The target is a TetR family regulatory protein from Nonomuraea: MTTTATRQPAAARRADGDPAAAILEAGARLLSADPAANVADIARAAGVDEGVLHGRFPSREALVAAVLDRTVRMTDEALADEAIDAAPAPEAMAGLLRSSWEVLDRHRRLLPSADRFLASDLVRERHERPLRRVEQLLARGRRDGDFRTDLPLPWLVTVFFSIIHSAAQDREAGRLTTDEAERVLVTTTLSLLSHPAPAAVSTH

The starting binder is a nanobody, numbered sequentially like the target: QLQLVESGGGLVQAGGSMRLSCAASGSIDSSWMGWHRQAPGKQRELVAAILLNFKRYDDSVKGRFTISRDNTKNTVYLQMNSLKVEDTAVYYCARLNVISSGHTYWGQGTQVTVSS

The predicted pose of the binder on its target:
Amino acid sequence: MTTTATRQPAAARRADGDPAAAILEAGARLLSADPAANVADIARAAGVDEGVLHGRFPSREALVAAVLDRTVRMTDEALADEAIDAAPAPEAMAGLLRSSWEVLDRHRRLLPSADRFLASDLVRERHERPLRRVEQLLARGRRDGDFRTDLPLPWLVTVFFSIIHSAAQDREAGRLTTDEAERVLVTTTLSLLSHPAPAAVSTH
Amino acid sequence: QLQLVESGGGLVQAGGSMRLSCAASGSIDSSWMGWHRQAPGKQRELVAAILLNFKRYDDSVKGRFTISRDNTKNTVYLQMNSLKVEDTAVYYCARLNVISSGHTYWGQGTQVTVSS
């Protein structure tokens, strides 16, 4: 006969997180820094045993696909805010940057892992598509007269993500606080997108 | 909690000019700031907005009103020229928000009355 005696204090209740969520967050962080990130390091960063990780994600391809699928959902959620869709393009860009710049940076930095570990072009296209919504916002701002049209749109997309990544690096290095990073991103990005000043006019 | 205080309103004759000021209790450097107005019996409407170097005006005030700001004083201005009787309203300063989870901050308003 077993007598059940609970040794756990009533106040010492553990909040069990979904181990898959912790693994995917750690995977996103480490794979965005290094596409070849070690599965053992991902497990350690997630606070789970490597066996637990392998039980949930039997292969590196399965893990990378799951990390990217989660990241796509986060990007879609960030970009689905109807207030952003309704705002003029400069204000929408500022709002997007304040709310979502870290998700956008992380998503962009995970695409090399998709290239390396996911074989299908169709799967890779699915993971790239949410970031094209940033291009769509830039294009809307150009059509509406808000953003410059003298530089190629693909170049503006490239520089946009470069600015975001630089802020992420500086924040991680301690060169910027969180508040400073948001301010720098809004200011720098909207300055990039502003129409150039008119050339000095010779009045003869 | 950001606080916004308008000043500069009053009585002015049609064709005249007036400058409204909005003092913020904190930094507004990269904030989306706006002036709204509400005439008697009408809905509150956006008059002008500024974000960095991006300025936007309602069609009814283009060419007559100019929004500007002084970040060293955390102050937004609305220069109103060629005033018309239909510009009579309570003018509100706002820190606008584009994110659904965000918050818009409103000033208490300042009365502008344009007499014929």
């Amino acid at each position: 006969m077993t007598t059940t005696a609970t040794r756990q204090p009533a106040a010492a209740r553990r909040a069990d997180g979904d181990p898959a969520a912790a693994i995917l967050e750690a995977g996103a962080r480490l794979l965005s820094a290094d596409p070849a990130a070690n599965v053992a390091d991902i497990a350690r960063a997630a606070g789970v045993d490597e066996g637990v990780l392998h039980g949930r994600f039997p292969s590196r391809e399965a893990l990378v696909a799951a990390v990217l699928d989660r990241t796509v959902r986060m990007t879609d959620e960030a970009l689905a805010d109807e207030a952003i869709d309704a705002a003029p393009a400069p204000e929408a860009m500022a709002g997007l940057l304040r709310s979502s710049w870290e998700v956008l940076d992380r998503h962009r930095r995970l695409l090399p892992s998709a290239d390396r570990f996911l074989a299908s072009d169709l799967v890779r296209e699915r993971h790239e598509r949410p970031l094209r919504r940033v291009e769509q916002l830039l294009a809307r701002g150009r059509r509406d007269g808000d953003f410059r049209t003298d530089l190629p749109l693909p170049w503006l997309v490239t520089v946009f993500f470069s600015i975001i990544h630089s802020a992420a690096q500086d924040r991680e290095a301690g060169r910027l606080t969180t508040d400073e990073a948001e301010r720098v991103l809004v200011t720098t990005t909207l300055s990039l997108l502003s129409h150039p000043a008119p050339a000095a006019v010779s009045t003869h | 909690q950001l606080q916004l205080v308008e000043s500069g309103g009053g009585l002015v004759q049609a064709g005249g000019s007036m400058r409204l000021s909005c003092a913020a209790s904190g930094s507004i450097d990269s904030s989306w700031m706006g002036w709204h107005r509400q005439a008697p019996g009408k809905q509150r409407e956006l008059v002008a907005a500024i974000l960095l170097n991006f300025k936007r005006y309602d069609d009814s005030v283009k060419g007559r009103f100019t929004i500007s700001r002084d970040n060293t004083k955390n102050t937004v201005y609305l220069q109103m020229n060629s005033l018309k009787v239909e510009d009579t309203a309570v003018y509100y300063c706002a820190r606008l928000n584009v994110i659904s989870s965000g918050h818009t901050y409103w000033g208490q308003g300042t009365q502008v009355t344009v007499s014929s």

All structures and binding effects here are computed rather than measured, so they may be mistaken.

The first design carries F54L+I99V. The binder's F54, in CDR2, rests against target residues P90, F147, L190 and S194, while its I99, in CDR3, meets target G95 and S99. With these mutations, the complex is predicted to hold together about as before. L54 keeps only target P90, and V99 adds target I84. Small gains, including binder L51 reaching target A94, may offset the lost ring. The starting design remains the incumbent, the best so far.

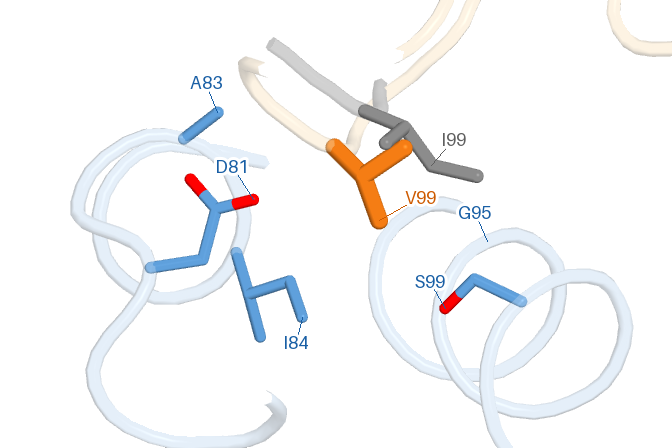
I99V beside target I84, G95 and S99, with the old side chain gray, the new one orange and target residues blue. Throughout, dashed lines are the polar contacts of just the one model drawn; a bond that most other predictions lack is treated as absent in the text.

Next, I99L alone changes the isoleucine that touches target G95 and S99. Carrying I99L, the binder is expected to grip the target more strongly than the incumbent does. Leucine keeps both contacts and adds target I84. Valine also reached I84, so the benefit may lie in how leucine's shape fits this helical surface. This design becomes the incumbent.

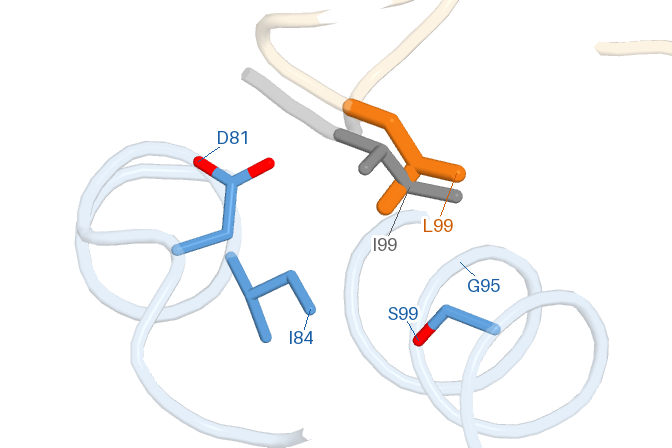
I99L among target D81, I84, G95 and S99.

L51N puts an amide in place of a CDR2 leucine lying against target P90, E91 and L190. The L51N variant is predicted to bind less strongly than the incumbent. N51 retains only target L190, and binder W32 loses its hydrogen bond to target E91. A likely reason is that asparagine sheds water to enter a largely nonpolar patch and finds no hydrogen bond in return.

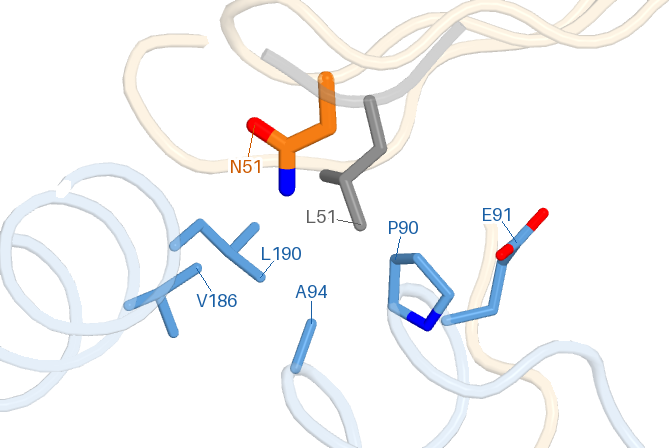
L51N with target P90, E91, A94 and L190.

S31I+V98D alters two binder loops: S31 in CDR1 only grazes target R98, and V98 in CDR3 sits against target G95. Owing to this pair, the modelled complex weakens greatly. No reliable bound structure emerges, so there are no new contacts to read. Pressing a charged aspartate against the target helix could be costly, but the two effects cannot be separated.

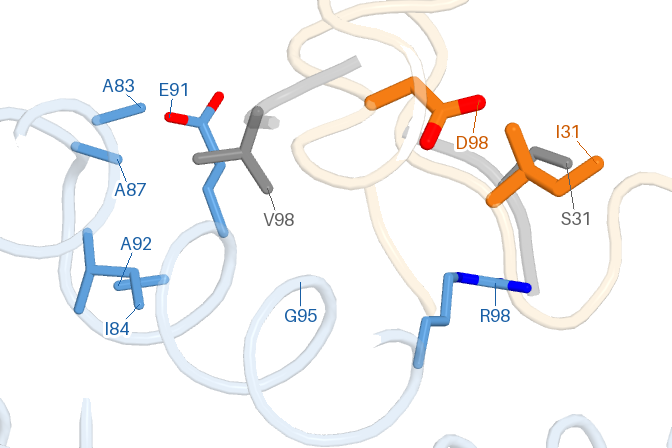
V98D and S31I with target residues including E91, G95 and R98.

F54R replaces the binder ring that covers target P90, F147, L190 and S194. Carrying F54R, the binder has a weaker predicted interaction than the incumbent. R54 still touches target P90 and forms hydrogen bonds to target S194 and the D146 backbone, but it gives up F147 and L190. The polar bonds apparently do not repay the cost of putting a charge on a hydrophobic patch.

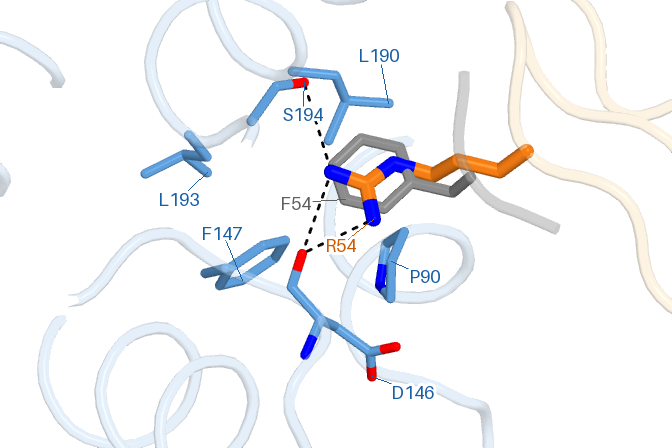
F54R near target P90, D146, F147, L190 and S194.

S31Y enlarges the CDR1 serine that just brushes target R98. The S31Y variant is expected to bind more strongly than the incumbent. Y31 lies against target R98 and hydrogen-bonds to it, and binder D29 gains a salt bridge to target R183. Binder W32 moves its hydrogen bond from target E91 to the P90 backbone, while binder L51 loses contact with both. Tyrosine plausibly suits arginine by offering a broad face as well as a hydroxyl. S31Y joins I99L in the incumbent.

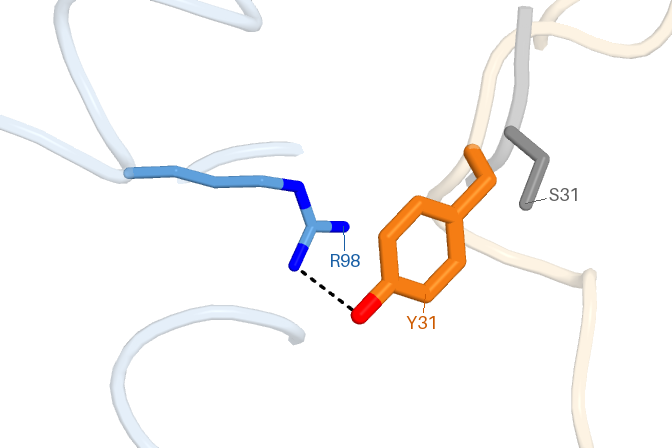
S31Y next to target R98.

In R56Y+S101I, the CDR2 arginine being replaced touches target P88 and forms a salt bridge with target E91, whereas the CDR3 serine hardly reaches target D81 and S99. Owing to these mutations, the complex is predicted to weaken sharply. The binder can no longer be placed with confidence. Losing the salt bridge is a reasonable suspect, although the bulkier I101 may also contribute.

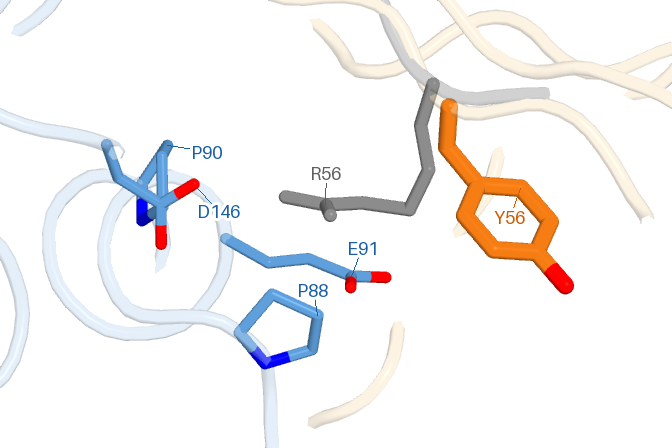
R56Y with target P88, P90, E91 and D146.

L51I+L99D changes two binder leucines: L51 contacts target L190, and L99 nestles among target D81, A83, I84 and G95. Carrying both mutations, the binder is computed to hold the target less firmly than the incumbent. I51 keeps its contact, while D99 loses target D81 and A83 and picks up S99. An acid is probably unwelcome beside the target's nonpolar I84 and acidic D81, though L51I may share the blame.

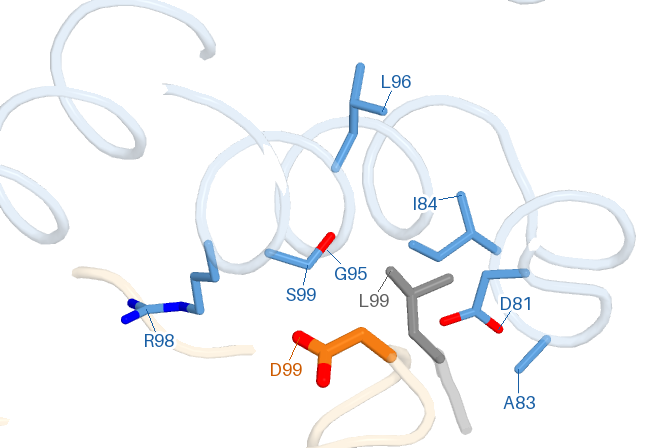
L99D among target D81, A83, I84, G95 and S99.

F54H places a smaller, more polar ring where phenylalanine meets target P90, F147, L190 and S194. The F54H variant is predicted to bind more weakly than the incumbent. H54 hydrogen-bonds to target S194 and the L190 backbone, but keeps its packing only with F147. As with arginine, added hydrogen bonds seem a poor substitute for a hydrophobic side chain here.

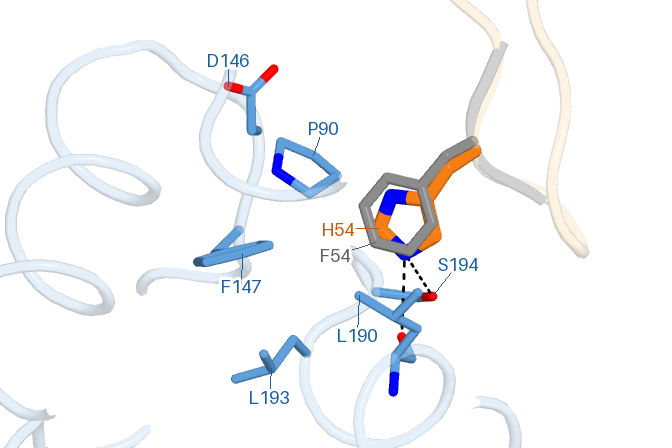
F54H near target P90, F147, L190 and S194.

L52V+L99T shortens binder L52, which leans from CDR2 onto target T187 and L190, and binder L99, which spans target D81, A83, I84 and G95. Owing to the two mutations, the predicted complex weakens. V52 holds only target L190, T99 holds only target I84, and binder W32 lets go of target P90. Both shorter side chains cover less surface, so either could account for the decline.

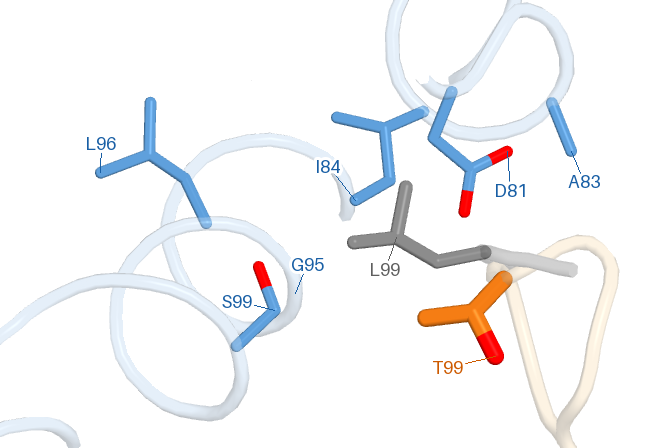
L99T with target D81, A83, I84 and G95.

F54Y+S100R adds a hydroxyl to the binder ring on target P90, F147, L190 and S194, and replaces a CDR3 serine whose backbone and side chain both hydrogen-bond to target D81. Carrying this pair, the binder forms a stronger modelled interaction than the incumbent. Y54 preserves all the ring's packing and adds hydrogen bonds to the target's S194 side chain and its L190 and S194 backbones. R100 keeps the backbone bond, lies along target D81 and forms a salt bridge with it. Each seems to add polar contacts without sacrificing packing, but neither can be credited alone. Both pass into the incumbent.

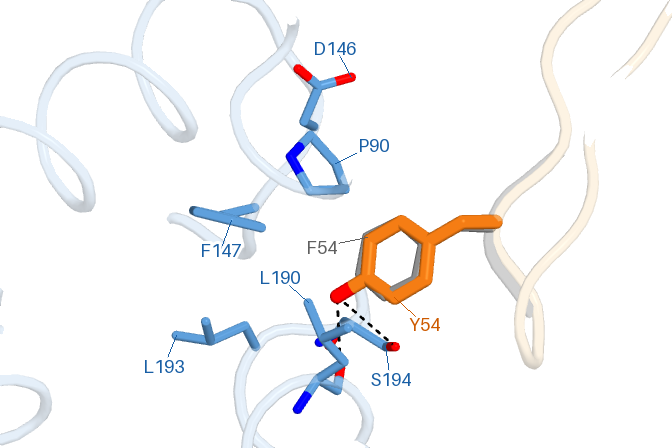
F54Y beside target P90, F147, L190 and S194.

L52V now comes by itself, trimming the binder leucine on target T187 and L190. The L52V variant is computed to bind less tightly than the incumbent. Valine still touches both, but binder Y54 loses its hydrogen bonds to the target backbone, and binder W32 no longer rests on target P90. The shorter side chain may make CDR2 settle differently, at a cost that extra packing by binder L51 does not cover.

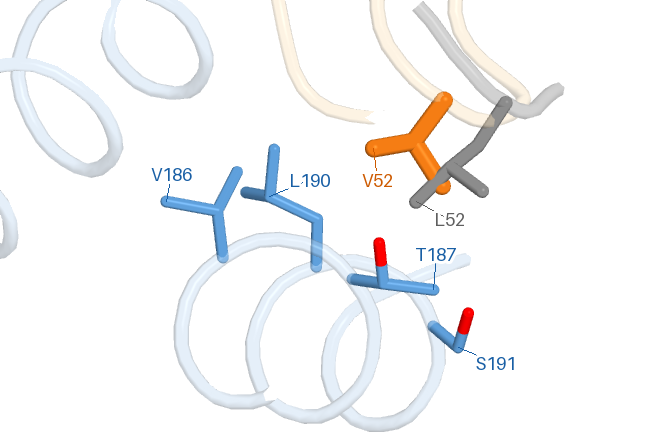
L52V with target V186, T187, L190 and S191.

W32T removes a large CDR1 ring that contacts target P90 and E91 and hydrogen-bonds to the P90 backbone. With W32T, the complex is expected to stay about as stable as before. T32 touches only target E91, binder Y54 loses its bonds to the target backbone, and binder L52 leaves target T187. Binder L51 spreads onto target P90, E91 and A94, but similar shifts accompanied the decline with L52V, so the contacts do not fully explain the tie. The incumbent keeps W32.

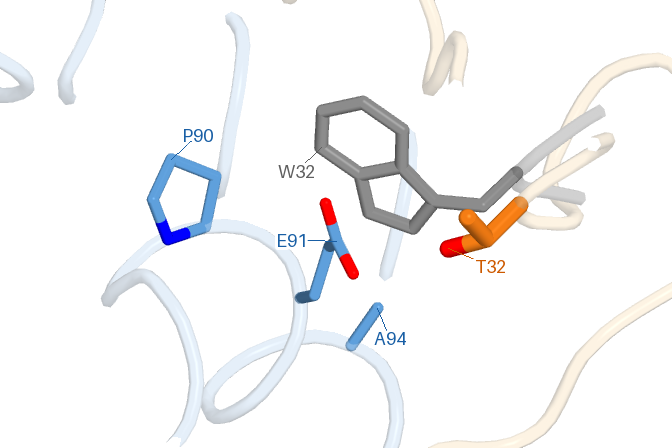
W32T beside target P90, E91 and A94.

L52R+R100S puts a charge where binder L52 meets target T187 and L190, and removes the binder arginine paired with target D81. Carrying these mutations, the binder is predicted to interact far more weakly than the incumbent. No trustworthy arrangement of the complex is found. Earlier incumbents tolerated serine at position 100, which points to L52R as the likelier cause, perhaps because a long, charged side chain cannot fit against target L190.

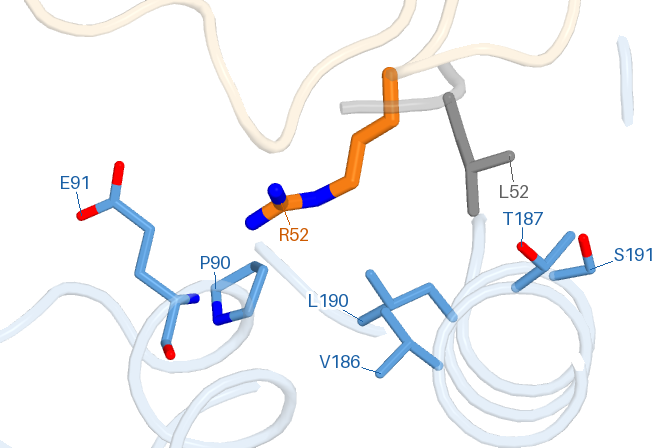
L52R with target residues including V186, T187 and L190.

L99Q+R100A changes neighbours in CDR3: the leucine on target D81, A83, I84 and G95, and the arginine bridging to D81. This variant is expected to bind less strongly than the incumbent. Q99 exchanges target D81 and A83 for S99, and A100 retains only its backbone hydrogen bond to target D81. Greater polarity at 99, lost side-chain contact at 100, or both could be responsible.

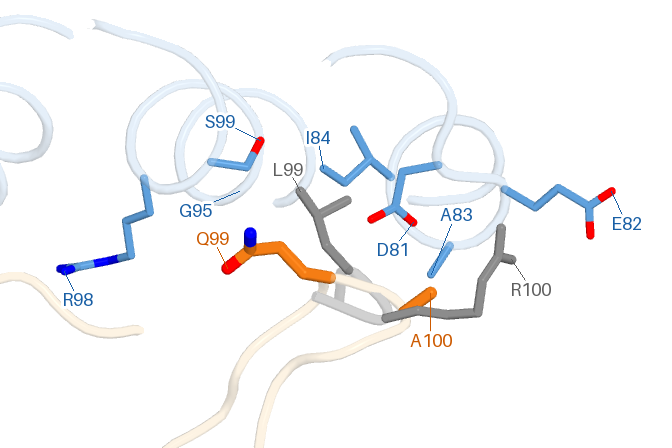
L99Q and R100A near target D81, A83, I84, G95 and S99.

R100K swaps in another positive residue for the binder arginine that lies along target D81 and pairs with its charge. With R100K, the computed strength of the complex is about unchanged. K100 keeps the backbone hydrogen bond and the packing but shows no salt bridge, suggesting that this particular bridge is dispensable when a long, positive side chain remains. The incumbent keeps R100.

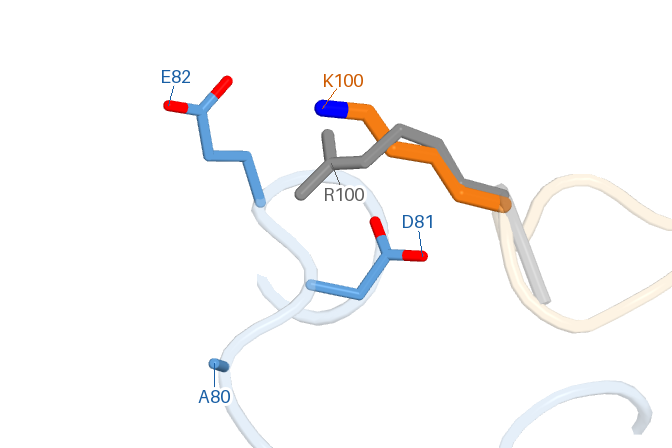
R100K beside target A80, D81 and E82.

The best design overall is S31Y+F54Y+I99L+S100R, which has a confidently modelled interface and is predicted to bind far better than the start: QLQLVESGGGLVQAGGSMRLSCAASGSIDSYWMGWHRQAPGKQRELVAAILLNYKRYDDSVKGRFTISRDNTKNTVYLQMNSLKVEDTAVYYCARLNVLRSGHTYWGQGTQVTVSS

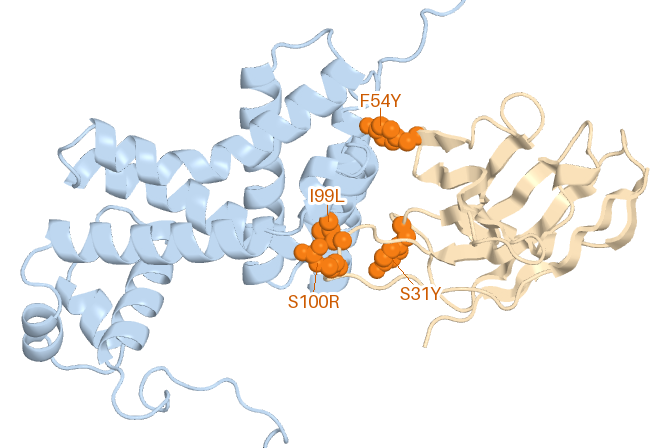
The whole final complex, with the target pale blue, the binder pale orange and side chains that differ from the start as orange spheres.

Against this target, the predictions favor hydrophobic packing supplemented by polar bonds. In the binder's CDR2, that means leucines at 51 and 52 against target L190, and a largely hydrophobic residue at 54, where tyrosine covers target P90 and F147 while bonding to S194. In CDR3, they favor leucine at 99 against target I84 and G95, and arginine or lysine at 100 beside target D81. In CDR1, they favor tyrosine at 31 against target R98, while position 32 tolerates threonine. Binder R56 and V98 seem worth keeping, although each was changed only alongside another mutation.

The predictions argue against shortening or charging binder position 52, and against trading nonpolar contact for polar side chains at 51, 54 and probably 99. At 54, that trade looks unfavorable even when it brings new hydrogen bonds.